The binder covers a broad surface on a glycosyl transferase family 28 C-terminal domain-containing protein from Bacillota. That surface takes in the hydrophobic face of the target's last helix, an aromatic patch on another helix, and several more polar loops.

Target sequence: MIFVTVGTHEQPFNRLIKTIDLIKHKGIIKEDVFLQIGYSTYIPKYCEYKRFLSPSTISKLMDEASIIITHGGPSSFVEALQHNKMPIVVPRQKKFNEHVNDHQLFFCRELHKRGFPIKVVEDEGSLYNILGFNNTHLQNKFKSNNKTFNSDLESLVNELFNK

Starting design, an 86-residue minibinder: GYTRAELARLFVRLVGELAGPEPPPDVTARERRALVDQQADYAKVILPDVDDEELKDAVRPVLARRSADDVFPVMDPFIIRALLGQ

This is the structural model for those sequences.
Amino acid sequence: MIFVTVGTHEQPFNRLIKTIDLIKHKGIIKEDVFLQIGYSTYIPKYCEYKRFLSPSTISKLMDEASIIITHGGPSSFVEALQHNKMPIVVPRQKKFNEHVNDHQLFFCRELHKRGFPIKVVEDEGSLYNILGFNNTHLQNKFKSNNKTFNSDLESLVNELFNK
Amino acid sequence: GYTRAELARLFVRLVGELAGPEPPPDVTARERRALVDQQADYAKVILPDVDDEELKDAVRPVLARRSADDVFPVMDPFIIRALLGQ
């Protein structure tokens, strides 16, 4: 199955949801598609959907999914990596009234430049080709640097705030 | 040491201090909520064990005094370093 999540930001992400629904309709995708659509106003016609999902349901869907498509929020695409899937990441963009700024777009571009294992898709039209021929799992296990970073952060905090 | 919630507040405060004193632009309550949620989501990457509402509570006073346009470029290198260290 294919899992798509747009996060919980209150502006619609219809550009992504409509595109996936149309790709399913055209028969480009043979797999079942599940969409978490949030506050999006387009109602899928060819894919199953819910507006919001519990954290445990998201984790289950990411584990089951062969392909994960996320918005550009780092909690979402990092969770996909923790399930050993390289996500397709479609950042929300201000010009489409999808967010209050372009921070998702710029952050995802920077990660991509540095070789971080996400597939950044800015133009939703690219999804037609990507989903027609790309059905792969991430081969390398994602590991976070959080232990070392958190220790360094605690040391810095102690220095700065009197310890 | 510090609890994880205390570290979250201190990290977000540190980012705000490094961003400098530029006051935030006038934004609607809806826009401010979106910016708070956005910064908290990035902080969650390095502090995943901290409750979402605790992260947002840490962010709110920072974005009351600093522009998100100045805060995010300071915060992003810390988040990128954490992600690339695998």
């Amino acid at each position: 199955m294919i899992f798509v999540t747009v996060g919980t930001h209150e502006q619609p992400f219809n550009r992504l949801i409509k595109t996936i629904d149309l790709i399913k309709h055209k028969g480009i995708i043979k797999e079942d598609v599940f969409l978490q659509i949030g506050y999006s106003t387009y109602i899928p016609k060819y894919c199953e959907y819910k507006r919001f999902l519990s954290p445990s349901t998201i984790s289950k869907l990411m584990d089951e999914a062969s392909i994960i498509i996320t918005h550009g929020g780092p909690s979402s695409f990092v969770e996909a990596l923790q399930h050993n899937k390289m996500p397709i990441v479609v950042p929300r963009q201000k010009k489409f009234n999808e967010h209050v700024n372009d921070h998702q777009l710029f952050f995802c571009r920077e990660l991509h430049k540095r070789g971080f294992p996400i597939k950044v898709v800015e133009d939703e039209g690219s999804l037609y080709n990507i989903l027609g021929f790309n059905n792969t799992h991430l081969q390398n296990k994602f590991k976070s640097n959080n232990k070392t970073f958190n220790s360094d952060l605690e040391s810095l905090v102690n220095e700065l705030f009197n310890k | 040491g510090y609890t994880r919630a205390e570290l979250a507040r201190l990290f977000v405060r540190l980012v705000g201090e490094l961003a400098g004193p530029e006051p935030p632009p006038d934004v609607t309550a809806r826009e401010r909520r979106a910016l708070v949620d956005q910064q908290a989501d990035y902080a969650k990457v390095i502090l995943p064990d901290v409750d979402d509402e605790e992260l947002k509570d840490a962010v709110r006073p920072v974005l009351a005094r600093r522009s998100a346009d100045d805060v995010f470029p300071v915060m992003d290198p810390f988040i990128i370093r954490a992600l690339l260290g695998q």

At the start, the binder's first helix lies against target Leu153, Val157 and Phe161. Its second helix runs past target Glu10, Val100 and Pro74, while its fourth covers target His103, Phe107 and Phe116. Every structure and effect described here is computed, with no binding measurements behind it. A script chooses the edits and applies each set to the working design, the best binder so far.

## Variant 1: positions 47, 76, 84

Changing leucine 47 to phenylalanine, aspartate 76 to serine and leucine 84 to methionine is predicted to strengthen binding. In a binder loop, Leu47 only grazes target Asn150, whereas Phe47 reaches target Leu153, a plausible hydrophobic gain. On the fourth helix, Ser76 gives up a hydrogen bond to target His103, and Met84 keeps the contacts with target Arg114 and Phe116. No edit is isolated, and all three enter the working design.

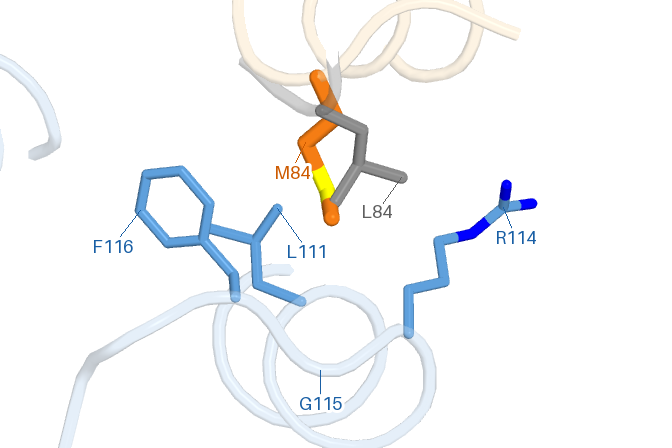
Leucine 84 (gray) to methionine (orange), with target Leu111, Arg114, Gly115 and Phe116 in blue. Dashes in these pictures mark polar contacts in a single prediction; only those that persist from model to model count as bonds in the text.

## Variant 2: positions 42, 77

With tyrosine 42 to phenylalanine and proline 77 to arginine, the modelled interaction gets stronger. The second-helix ring stays against target Pro74, His103 and Phe107 but loses its hydrogen bond to the His103 backbone. Binder Arg77 sits near the like-charged target Arg114, where proline has no lasting contact. A less polar ring may suit this site, or removing proline may ease the fourth helix. Both edits are carried forward.

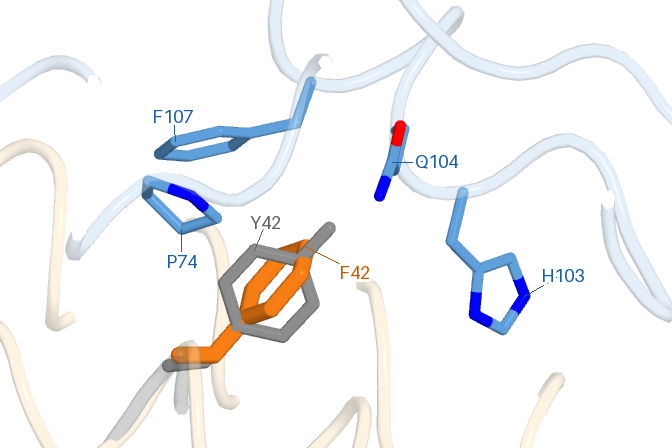
Tyrosine 42 to phenylalanine, beside target Pro74, His103 and Phe107.

## Variant 3: positions 44, 47

Editing lysine 44 to threonine and phenylalanine 47 to serine is predicted to weaken binding greatly. The old side chains rest on target Ser75 and Leu153, respectively. The variant cannot be placed reliably, so its contacts are unknown, though losing the hydrophobic ring is a reasonable suspect. The working design stands.

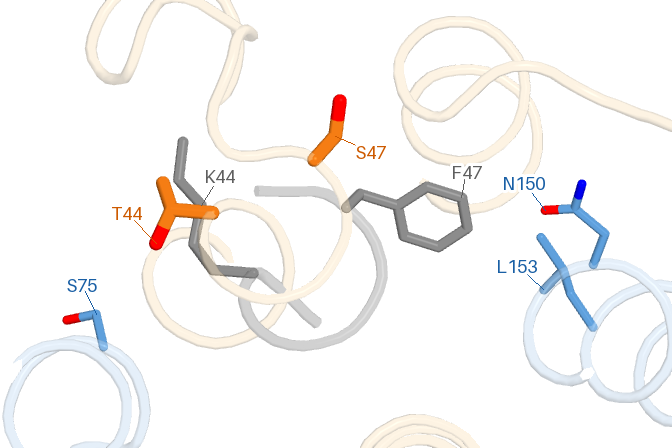
Phenylalanine 47 to serine and lysine 44 to threonine, with target Ser75, Asn150 and Leu153.

## Variant 4: positions 13, 38

Arginine 13 to tyrosine and glutamine 38 to asparagine leave predicted binding about the same. Neither residue at binder position 13 engages the target steadily. On the second helix, the shorter Asn38 still meets target His99 but loses the hydrogen bonds to Asn101 and His103, which suggests they are dispensable. Neither edit is kept.

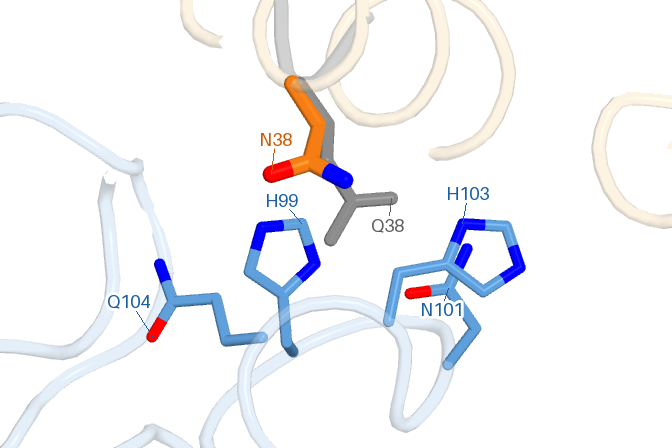
Glutamine 38 to asparagine, near target His99, Asn101 and His103.

## Variant 5: positions 30, 69

After arginine 30 to histidine and aspartate 69 to alanine, the modelled interaction is essentially unchanged. On the second helix, His30 trades a salt bridge with target Glu10 for a hydrogen bond and also touches target Gln11. Binder Ala69 loses the hydrogen bond to target His103. Both original polar links appear replaceable, and the working design stays.

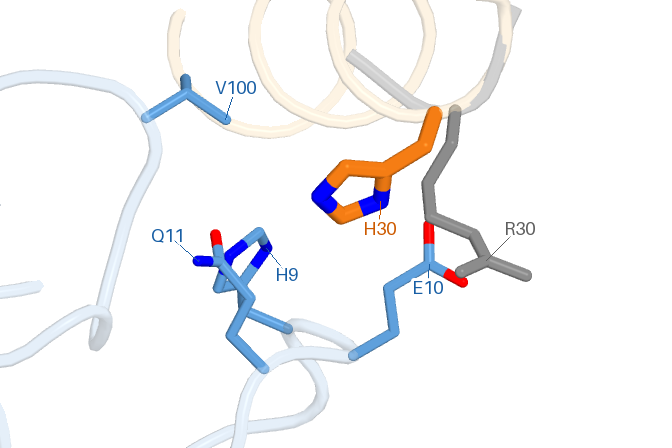
Arginine 30 to histidine, with target Glu10, Gln11 and Val100.

## Variant 6: positions 47, 72

With phenylalanine 47 to lysine and phenylalanine 72 to leucine, the modelled interaction gets much weaker. Binder Lys47 leaves target Leu153, a poor partner for a charged group. On the fourth helix, Leu72 retains target His103 but misses Phe106 and Phe107, and the binder shifts position. Either lost ring could contribute, and both edits are dropped.

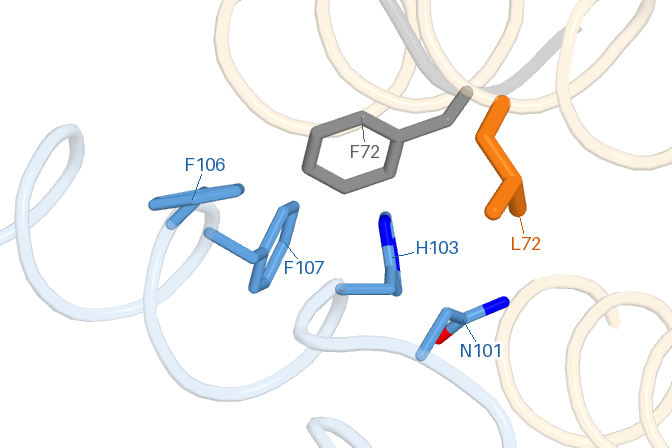
Phenylalanine 72 to leucine, beside target His103, Phe106 and Phe107.

## Variant 7: positions 13, 79

Changing arginine 13 to alanine and isoleucine 79 to leucine makes little difference to predicted binding. Binder position 13 again has no stable partner. On the fourth helix, Leu79 lies against target Phe107 just as isoleucine does, so this spot seems to accept either aliphatic shape. The edits are not adopted.

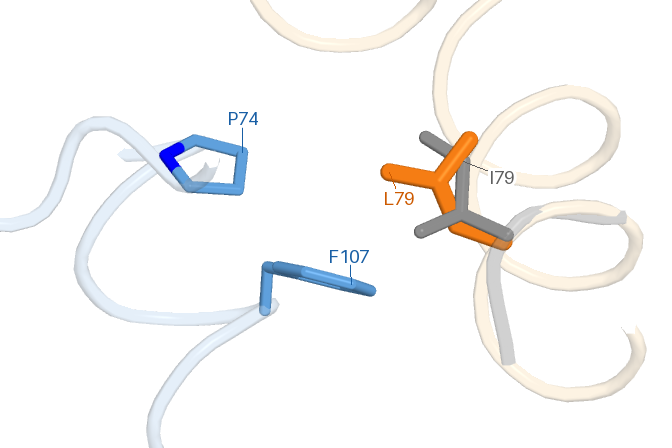
Isoleucine 79 to leucine, with target Pro74 and Phe107.

## Variant 8: positions 4, 81, 82

Arginine 4 to histidine, arginine 81 to asparagine and alanine 82 to serine leave the modelled interaction roughly level. Binder His4 loses a hydrogen bond to target Asn150. On the fourth helix, Asn81 and Ser82 keep their backbone bonds to the target's Asn145 and Asn146 segment and add side-chain bonds there. Backbone bonds from binder Val45 and Leu83 disappear, perhaps offsetting the gain. Nothing is carried forward.

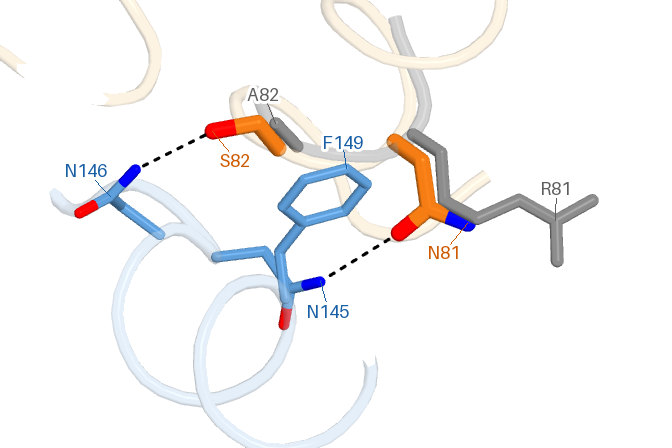
Alanine 82 to serine and arginine 81 to asparagine, with target Asn145, Asn146 and Phe149.

## Variant 9: positions 10, 30, 77

With leucine 10 to phenylalanine, arginine 30 to leucine and arginine 77 to alanine, predicted binding holds steady. Binder Phe10 adds target Leu153 and Leu160 to its contacts, but its first-helix neighbours Leu7 and Phe11 lose Leu153, so packing may simply be redistributed. The salt bridge to target Glu10 goes, as does the like-charge pairing with target Arg114. The working design is retained.

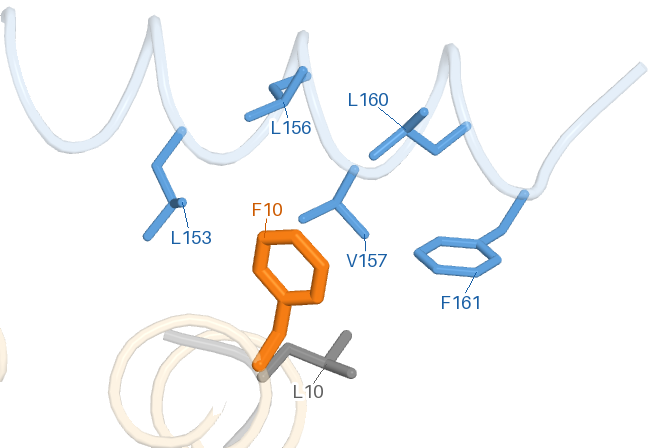
Leucine 10 to phenylalanine, among target Leu153, Val157, Leu160 and Phe161.

## Variant 10: positions 7, 38, 45

Together, leucine 7 to methionine, glutamine 38 to arginine and valine 45 to alanine are predicted to weaken binding sharply. In the working design, Leu7 meets target Leu153, Glu154 and Val157, Gln38 bonds to target Asn101 and His103, and Val45 covers target Pro74 and Val78. None of the replacements holds a lasting contact. Lost hydrophobic packing or a poorly accommodated arginine could be responsible, and the set is discarded.

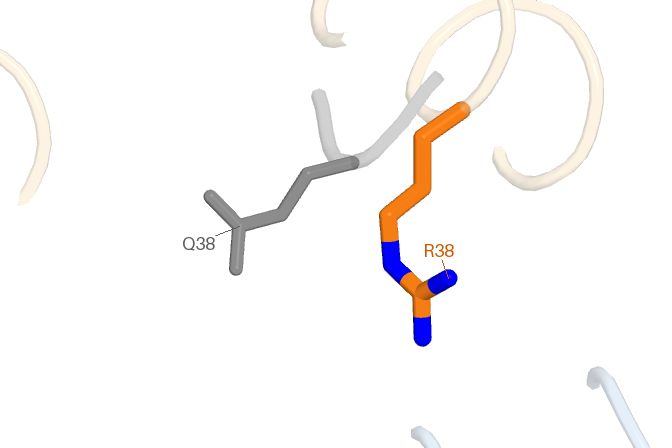
Glutamine 38 to arginine, with the old binder overlaid on the new pose and no target residue near enough to draw.

## Variant 11: positions 41, 82

After aspartate 41 to threonine and alanine 82 to tyrosine, the modelled interaction gets weaker. On the second helix, Asp41 bonds to the backbone and side chain of target Ser75, which Thr41 merely brushes. A carboxylate suits the start of a helix, where Ser75 sits, so its removal may be costly. Binder Tyr82 also loses a backbone bond to target Asn146, leaving the cause uncertain. Neither edit is kept.

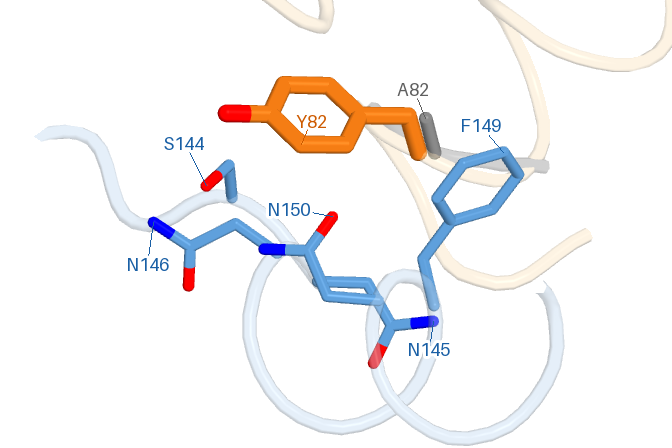
Alanine 82 to tyrosine, near target Asn145, Asn146 and Phe149.

## Variant 12: positions 39, 47

Glutamine 39 to asparagine and phenylalanine 47 to glutamine make the modelled interaction far weaker. Binder position 39 loses only a glancing contact with target His103, while position 47 loses its seat on target Leu153. The missing ring is the likelier cause, in line with the serine and lysine variants. The working design stands.

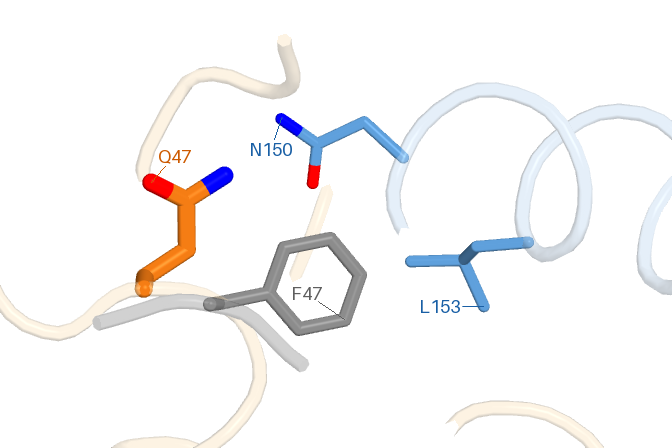
Phenylalanine 47 to glutamine, with target Asn150 and Leu153.

## Variant 13: positions 2, 44

Editing tyrosine 2 to threonine and lysine 44 to arginine has no clear effect on predicted binding. Near the binder's N-terminus, Thr2 still touches target Val157, so a ring seems unnecessary there. Binder Arg44 only skims target Ser75, while binder Arg4 gains a salt bridge to target Glu154. The edits are left behind.

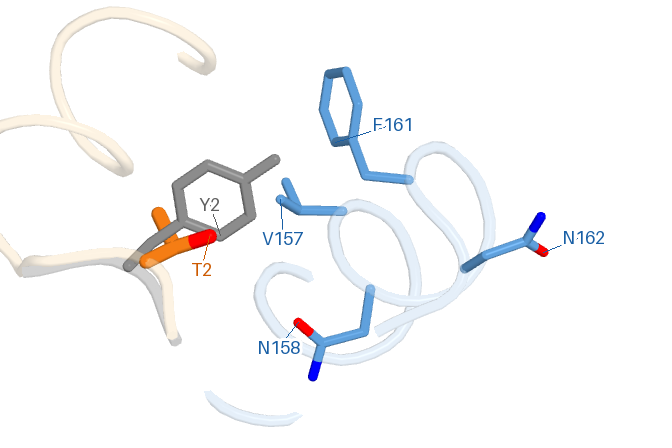
Tyrosine 2 to threonine, beside target Val157, Asn158 and Phe161.

## Variant 14: positions 7, 72, 83

Leucine 7 to valine, phenylalanine 72 to leucine and leucine 83 to histidine are predicted to weaken binding. Binder Val7 keeps the same partners, but Leu72 again misses target Phe106 and Phe107. On the fourth helix, His83 gains a hydrogen bond to target Ser144 while leaving Val78 and Leu111. The polar gain apparently fails to repay the hydrophobic losses, and the variant is set aside.

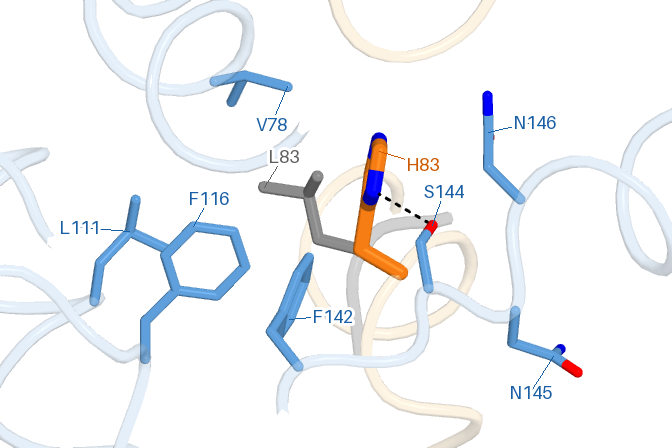
Leucine 83 to histidine, among target Val78, Leu111, Phe116 and Ser144.

## Variant 15: positions 76, 83, 84

With serine 76 to tyrosine, leucine 83 to phenylalanine and methionine 84 to arginine, the modelled interaction gets much weaker. Binder Tyr76 adds target Glu110, and Arg84 bonds to the backbone of target Arg114. Binder Phe83 reaches target Phe142 and Ser144 but loses Leu111 and the backbone bond to Asn145. Farther away, binder Phe47 leaves target Leu153, suggesting that the added bulk unseats the binder. No edit is retained.

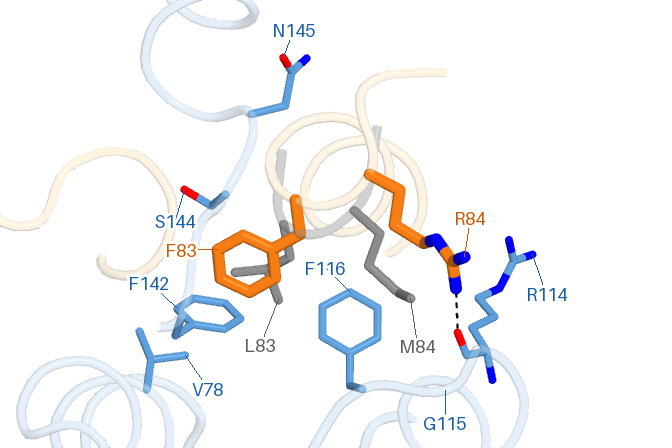
Leucine 83 to phenylalanine and methionine 84 to arginine, with target Val78, Arg114, Phe116 and Phe142.

## Variant 16: positions 76, 80

Changing serine 76 to histidine and isoleucine 80 to leucine is predicted to weaken binding. Both fourth-helix positions stay on target Phe107, and Leu80 adds target Glu110. These local contacts do not explain the result. A displaced helix might, since binder Phe72 loses target Phe106 and Phe107, and binder Asp69 loses its bond to target His103. The working design stays.

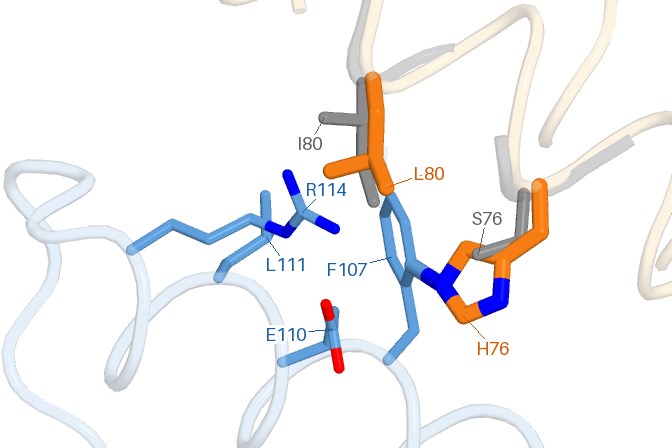
Isoleucine 80 to leucine and serine 76 to histidine, near target Phe107, Glu110 and Arg114.

## Variant 17: positions 38, 48, 83

Glutamine 38 to histidine, proline 48 to threonine and leucine 83 to phenylalanine make the modelled interaction far weaker. Beforehand, binder Gln38 bonds to target Asn101 and His103, loop residue Pro48 grazes target Asn146, and Leu83 nestles among target Val78, Leu111 and Phe116. No dependable arrangement emerges for the variant, so crowding at position 83 or a loosened loop remains conjecture. The edits are dropped.

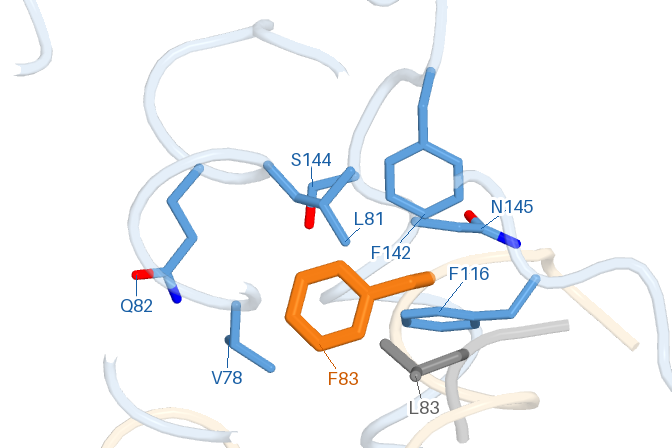
Leucine 83 to phenylalanine, with target Val78, Phe116, Phe142 and Asn145.

## The resulting design

The best design overall is variant 2, whose modelled interaction is far stronger than that of the start, with a confidently predicted interface. It carries Phe47, Ser76 and Met84 from variant 1, plus Phe42 and Arg77.

Final sequence: GYTRAELARLFVRLVGELAGPEPPPDVTARERRALVDQQADFAKVIFPDVDDEELKDAVRPVLARRSADDVFPVMSRFIIRALMGQ

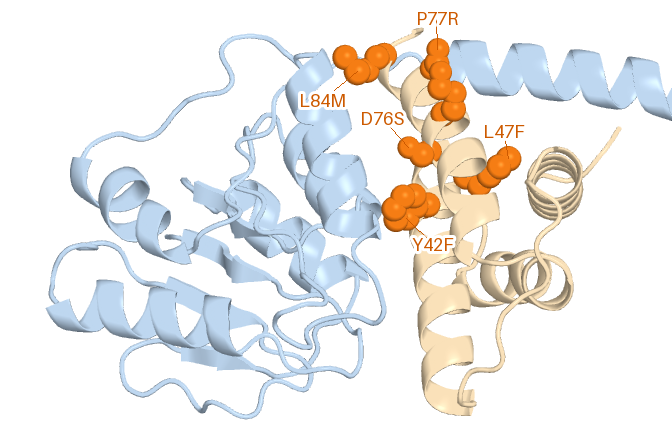
The final complex, with the target pale blue, the binder pale orange and side chains that differ from the start as orange spheres.

## What the target wants

The predictions favor hydrophobic cover of the target's last helix. Binder Phe47 on target Leu153 has the most support, with binder Leu7, Leu10 and Phe11 alongside. Around target His103 and Phe107, they favor aromatic rings at binder positions 42 and 72, a small residue at 76, and aliphatic side chains at 79 and 80. Leucine suits binder position 83, between target Val78, Leu111 and Phe116, with binder Val45 covering Pro74 and Val78 nearby.

Among polar contacts, binder Asp41 against target Ser75 and the backbone bonds to target Asn145 and Asn146 look worth preserving. Binder positions 2, 13, 30, 69 and 77 appear permissive, and 38 tolerates asparagine.

Because every edit comes with others, these assignments remain inferences. On that basis, the predictions argue against polar or charged residues at binder position 47, leucine at 72, rings at 76 or 83 and, less certainly, arginine or histidine at 38.